The target is a VOC family protein from Bacillota, possibly a single domain of it. Its site consists of strand residues with greasy side chains and an adjoining acidic loop. The binder is an antibody Fv. Nothing here has been made or assayed, so every structure and every effect on binding is a prediction.

Target: MYQTITTNIMVLSVEETIQFYEEKLGFERILTVPEEGEHFVFAIMKKDNVSIMLQEKQSLIEEYKTLETNHIKPMFTLFITVDNVEKLYEELKDNVEIAKELHQTFYGKPEFAIFDNNQNILTISC

Starting design: VH: QVQLKQSDAELVKPGASVKISCKASGYTFDDSLTHWVKQKPEQGLDWIGYINAEFGFIKYNEKFKDKVTLTADKSSSTASMHLNSLTSEDSAVYFCKRYINNVDYWGQGTTLTVSS VL: DILMTQSHKFMSTSVGDRVSITCKASQDIGNDQAWYQQKPGRSPKVLIYSTSKQATGVPDRFTGSGSGTDFTLTISNVQSEDLTDYFCQQYYGNMYTFGVGTKLELK

This is the structural model for those sequences.
Amino acid sequence: MYQTITTNIMVLSVEETIQFYEEKLGFERILTVPEEGEHFVFAIMKKDNVSIMLQEKQSLIEEYKTLETNHIKPMFTLFITVDNVEKLYEELKDNVEIAKELHQTFYGKPEFAIFDNNQNILTISC
Amino acid sequence: QVQLKQSDAELVKPGASVKISCKASGYTFDDSLTHWVKQKPEQGLDWIGYINAEFGFIKYNEKFKDKVTLTADKSSSTASMHLNSLTSEDSAVYFCKRYINNVDYWGQGTTLTVSS
Amino acid sequence: DILMTQSHKFMSTSVGDRVSITCKASQDIGNDQAWYQQKPGRSPKVLIYSTSKQATGVPDRFTGSGSGTDFTLTISNVQSEDLTDYFCQQYYGNMYTFGVGTKLELK
């Protein structure tokens, strides 16, 4: 039986990405590797019931050589459901880069999208 | 208080396998890493690897990847290190350690003696 | 691998002296460096992390300094219980290495 799935995002700087998710999105770091210091190769971030993993490009390529690249180019988006899309949009709109403005989907739900500091797209809906 | 209690000293024959355990007590949530470190007499410390029980990921020092298998049991708060194909070069004291709330905790060490 | 070199395996001192133990990294590791103390038959104990930050409960006489490739543990007013082994460690990235240690002995 499958239990959970968690994305592991290739990033240029784990420490800078931690700061983005903490300061802009209210995530909390729950684990870093190494556990202390100024340079991290891996982290786990959590907000409410949502977790993501962050791994430094070189560290992830060493683990999976087929991921080697000269340029990180996001090949997927993250879809996040929240209680109040409009409220989160007002909190974020002047503080992060907007990928897609607040709008109604064809099925009648409010939705918008942002970029993180690595140009990953986070779609916020309900 | 946080404590790491390791299994008792082992005396084993070459070619055998052994399991060294490290049980944590004094807290209820275990998303930290358990590290393993080897110390031979008159030599320094060698980092073996780490394991995370909550998310199940493992990192090995390449020097030990064919010698060591790390496991963890979250329900018993126990991390374990399995060493295979023992030789006299594996005779050492083995430590587990954890970094929890900015404090570095070490087990008491487990002495492994491989003797013919 | 990042090598941590402690050039002196043994150092002699007297109670009350000031002693400095040195360590050199084979590449720039910023401040991701620690000092450990180990007494005979005991587990290692961290004294200094992040080059200069004292760990909890460590006496003020232990100070760390340096950055990049050159790191120093300084013990002021050496006490008899300080006459033991000291290990330098790097934790830059996810591959950790230790120096071979420096044993501090009574002159």

The target's strands present I30, L31, V33, V41, F42 and I44, and its loop runs from P34 to H39. Binder residues are marked heavy or light, and unmarked residues are the target's. Numbering is sequential along each chain. Each mutant is built from the best design so far and compared with it.

## Heavy 31

Heavy D31, in CDR-H1, grazes I30 and L31. How is heavy D31→R predicted to alter recognition of the target?

Recognition is essentially unchanged, and the starting design stays. The arginine rests against I30 but brings its positive charge near K46, so a small gain and a small penalty may cancel.

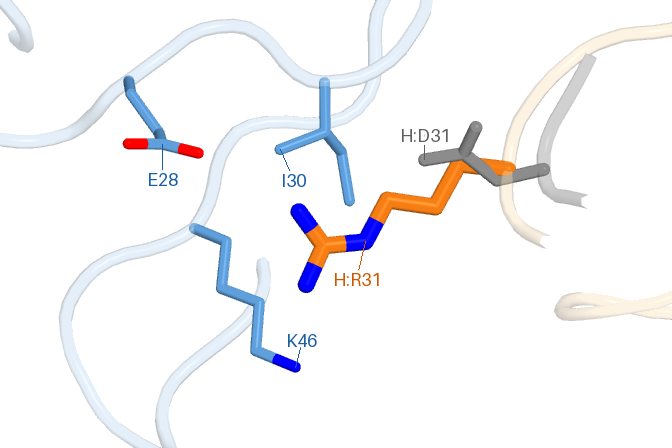
Heavy D31→R near E28, I30 and K46, with the old side chain gray, the new one orange and the target's residues blue. Dashes in these pictures mark polar contacts in a single prediction; a bond that most other predictions lack is treated as absent in the text.

## Heavy 33 and 52

Heavy L33, in CDR-H1, lies against L31 and E35, while heavy N52, in CDR-H2, brushes L31. What is the predicted effect of heavy L33→S/heavy N52→D on binding?

Strongly negative. The mutant cannot be placed reliably on the target, so its contacts are unknown. Shrinking a leucine and adding a charge beside greasy L31 could each be costly.

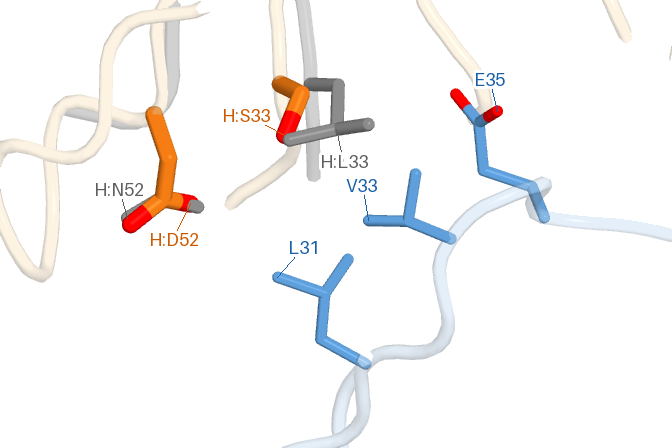
Heavy L33→S/heavy N52→D, laid onto the earlier design's pose beside L31, V33 and E35.

## Heavy 33 and 50, light 32

Next to heavy L33, heavy Y50 of CDR-H2 covers V33. Light D32, in CDR-L1, hydrogen-bonds to the backbone of E38 despite their like charges. Does heavy L33→I/heavy Y50→K/light D32→T leave predicted binding intact?

No, it impairs binding severely, and no trustworthy pose emerges. Lysine is a poor partner for valine, but the reshaped heavy 33 or the loss of the aspartate could matter as much.

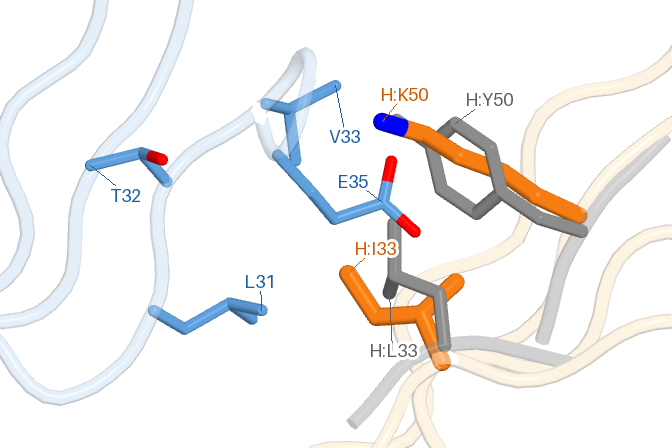
Heavy L33→I/heavy Y50→K, laid onto the earlier design's pose beside L31, T32, V33 and E35.

## Heavy 50 and light 96

Heavy Y50 meets V33, and light Y96, in CDR-L3, meets neighbouring P34. Does heavy Y50→F/light Y96→W represent an improvement in modelled binding?

No, it is a regression. Both new rings keep their partners, and light N94 gains hydrogen bonds to S59 and E62. However, light N94 leaves V41, and heavy F57 loses L31 and I44. The altered rings may shift the binder at the expense of hydrophobic contact.

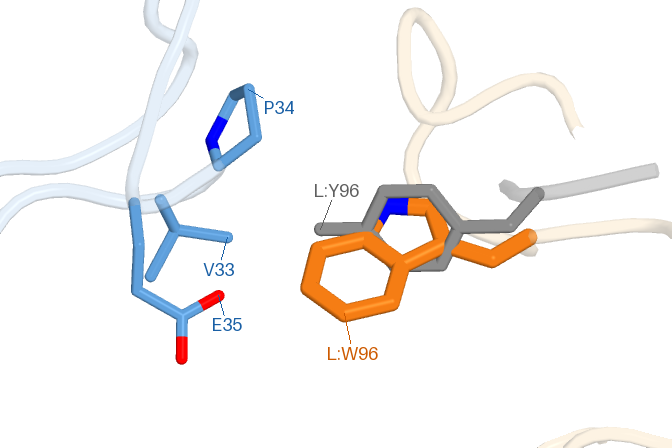
Light Y96→W beside V33, P34 and E35.

## Light 49 and 94

Light Y49, a framework residue, leans on E36, and light N94, in CDR-L3, sits against V41. Is light Y49→L/light N94→D expected to improve binding?

Yes, and both replacements are carried forward. The leucine still meets E36 and the aspartate still meets V41. These contacts do not explain the gain, and this mutant alone cannot say which replacement supplies it.

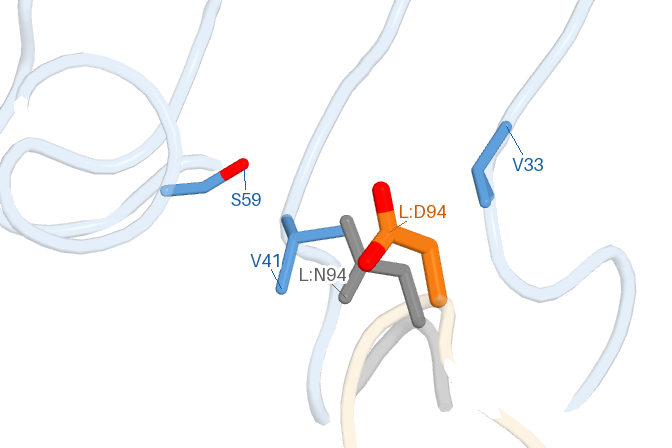
Light N94→D with V33, V41 and S59.

## Heavy 57

Heavy F57, in CDR-H2, now rests on L31 and F42. Does heavy F57→L compromise predicted binding?

It doesn't; it strengthens it, and heavy L57 is kept. Leucine reaches the same two residues, so an aromatic ring is unnecessary here. A smaller, more flexible hydrophobic side chain may fit this patch more comfortably.

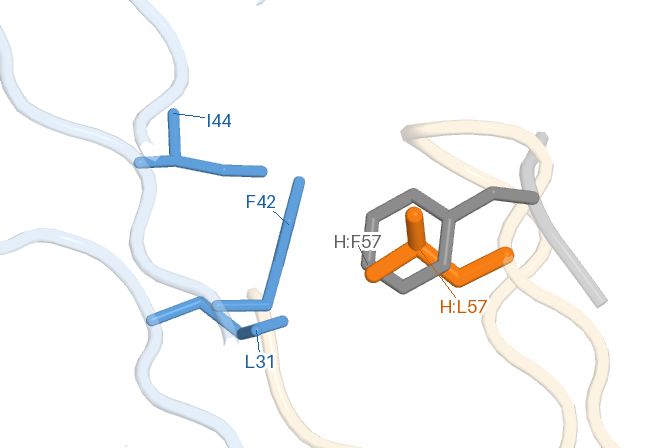
Heavy F57→L against L31, F42 and I44.

## Heavy 32

Heavy S32, in CDR-H1, has no lasting contact with the target. How does heavy S32→T alter modelled recognition?

Recognition stays about the same, so serine remains. Threonine only skims L31, probably too lightly for its extra methyl group to matter.

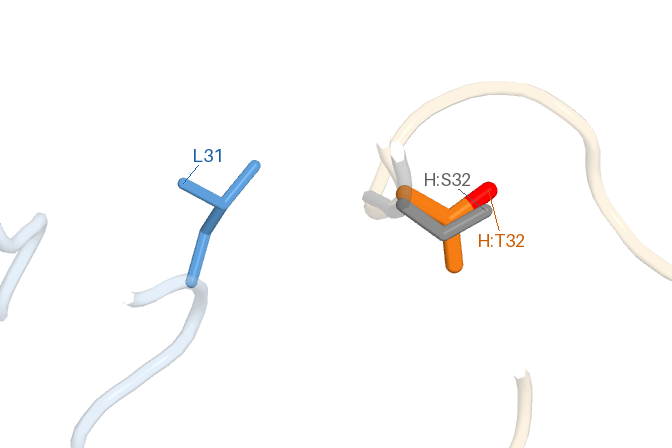
Heavy S32→T near L31.

## Heavy 99, light 92 and 93

Heavy Y99, in CDR-H3, lies along E35 and E36 and hydrogen-bonds to E36. In CDR-L3, light Y92 touches H39, and light G93 grazes P34, H39 and V41. What is the computed effect of heavy Y99→V/light Y92→N/light G93→F on binding?

Negative. The asparagine hydrogen-bonds to H39, and the phenylalanine spreads over H39, F40 and V41. But the valine keeps only E35, and the heavy chain loses contacts with I30 and L31. The gains around H39 apparently fail to repay those losses.

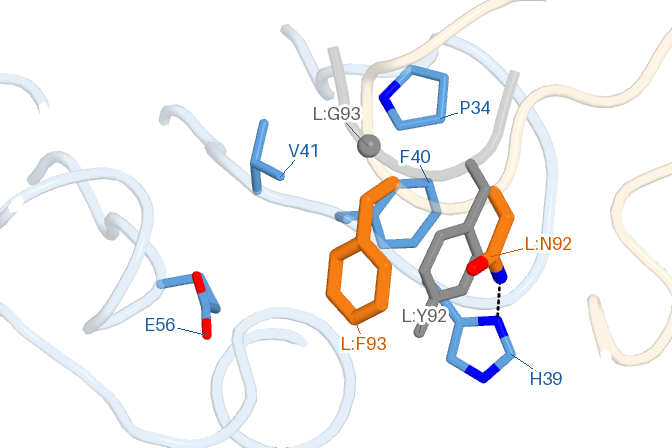
Light G93→F/light Y92→N with P34, H39, F40 and V41.

## Heavy 50 and light 31

Heavy Y50 covers V33, while light N31, in CDR-L1, touches E38 and hydrogen-bonds to it. Is heavy Y50→K/light N31→R predicted to leave binding intact?

No, it impairs binding. The lysine hardly reaches V33, and the arginine finds no stable partner despite the acidic loop. Light D32 also loses its hydrogen bonds to the backbone of E38 and H39. Uncovering V33 and loosening the loop are both plausible causes.

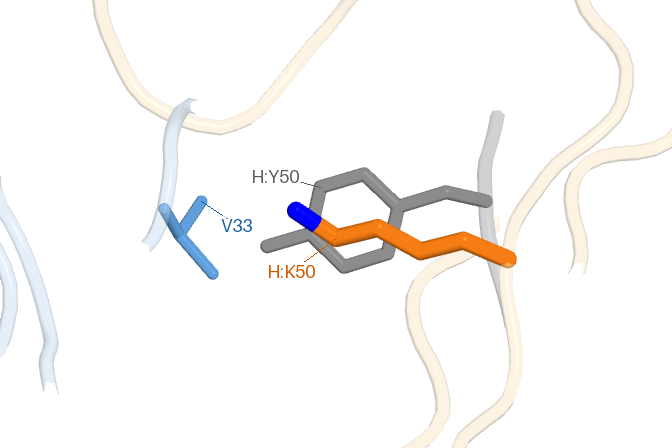
Heavy Y50→K beside V33.

## Light 91 and 96

In CDR-L3, light Y91 lies against P34 and E36, and light Y96 against P34. Does light Y91→K/light Y96→L represent an improvement in predicted binding?

No; binding is neither better nor worse, and both tyrosines stay. The lysine keeps P34 and forms a salt bridge with E36, while the leucine falls out of contact. E36 loses its hydrogen bond with heavy Y99 and its salt bridge with light K53, so it may simply be trading partners.

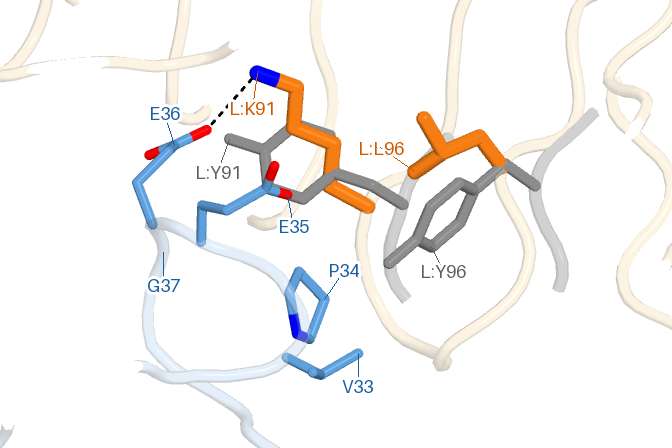
Light Y91→K/light Y96→L along V33, P34, E35, E36 and G37.

## Heavy 31 and light 31

Heavy D31 now touches I30, and light N31 holds E38. Does heavy D31→Y/light N31→K improve computed binding?

No, it is roughly neutral and is set aside. The tyrosine only brushes I30 and L31, and the lysine scarcely meets E38. Both positions seem tolerant, which suggests that heavy K50 was the greater liability when paired with light R31.

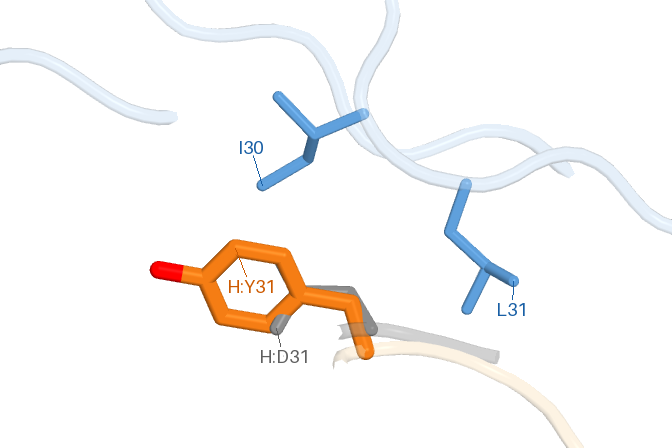
Heavy D31→Y near I30 and L31.

## Light 49

Light L49 now makes only glancing contact with E36. Is restoring tyrosine, with light L49→Y, expected to compromise binding?

No, binding is intact, though no better, so leucine stays. The tyrosine leans on E36 again, while the salt bridge from light K53 disappears. Since either residue serves, the earlier gain from light Y49→L/light N94→D probably came from the aspartate.

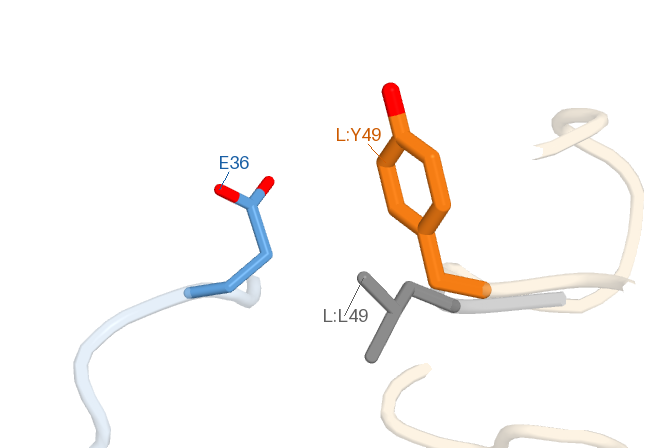
Light L49→Y beside E36.

## Heavy 32 and 104, light 49

Neither heavy S32 nor heavy D104, in CDR-H3, touches the target steadily, and light L49 skims E36. How does heavy S32→T/heavy D104→H/light L49→Y alter predicted recognition?

Recognition improves, and all three replacements are kept. The histidine hydrogen-bonds to E36 as heavy Y99 gives up that bond, and light Y92 gains a backbone hydrogen bond to H39. The threonine makes no steady contact, and the tyrosine just grazes E36. Each was neutral alone, so the histidine is the likeliest cause: it removes a negative charge near the acidic loop and supplies a hydrogen-bond donor.

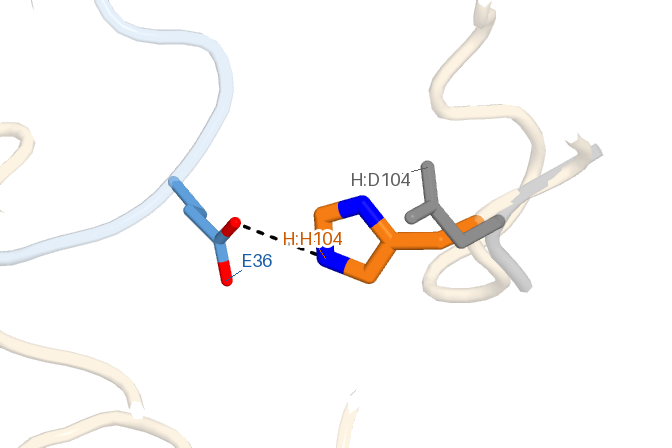
Heavy D104→H beside E36.

## Heavy 31, light 91 and 92

Heavy D31 brushes L31. Light Y91 covers P34, E36 and G37, and light Y92 lies against H39 with its backbone hydrogen bond. What is the predicted effect of heavy D31→A/light Y91→L/light Y92→H on binding?

Negative. The alanine stays marginal, the leucine only grazes P34, and the histidine loses H39. Light D32 also lets go of G37 and the backbone of E38. Heavy 31 has tolerated other replacements, so the weaker hold on the loop is the probable cause.

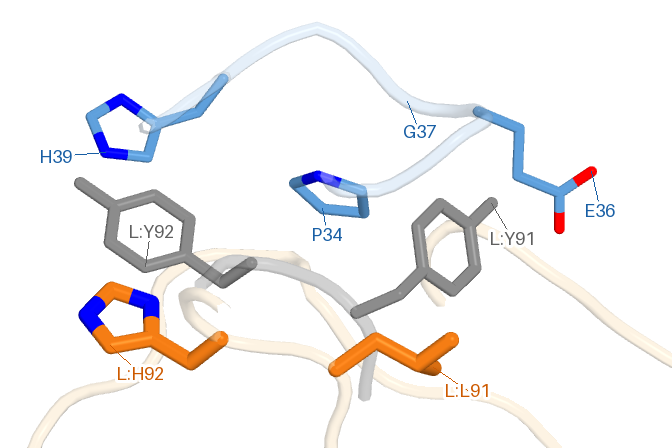
Light Y91→L/light Y92→H with P34, E36, G37 and H39.

## What the target wants

The best design overall carries heavy S32→T/heavy F57→L/heavy D104→H/light N94→D, with light 49 back at tyrosine. It is predicted to bind far better than the start, through a confidently modelled interface.

Its sequence: VH: QVQLKQSDAELVKPGASVKISCKASGYTFDDTLTHWVKQKPEQGLDWIGYINAEFGLIKYNEKFKDKVTLTADKSSSTASMHLNSLTSEDSAVYFCKRYINNVHYWGQGTTLTVSS VL: DILMTQSHKFMSTSVGDRVSITCKASQDIGNDQAWYQQKPGRSPKVLIYSTSKQATGVPDRFTGSGSGTDFTLTISNVQSEDLTDYFCQQYYGDMYTFGVGTKLELK

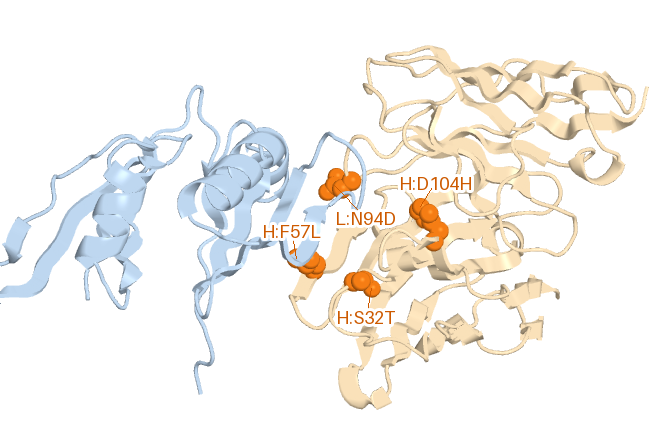
The whole final complex, with the target pale blue, the binder pale orange and the side chains that differ from the start as orange spheres.

On the strands, the predictions favor hydrophobic cover: heavy L33 on L31, heavy Y50 on V33, heavy F55 on I30, L31 and I44, and leucine over phenylalanine at heavy 57, against L31 and F42. Aspartate appears preferable at light 94, beside V41, for reasons the contacts leave open.

On the loop, they favor hydrogen-bond donors for the glutamates, with heavy H35 at E35 and heavy H104 at E36, and light D32 holding the backbone of E38 and H39. Tyrosines at heavy 99 and light 91, 92 and 96 cover the loop, although light K91 with light L96 does about as well. Heavy 31 and 32 and light 49 allow some latitude.

The predictions argue against disturbing heavy L33 or heavy Y50, or replacing light Y92 along with a neighbour, though these were changed only in combination. They also give no reason to add positive charge merely because the loop is acidic, since no mutant with a new lysine or arginine comes out ahead.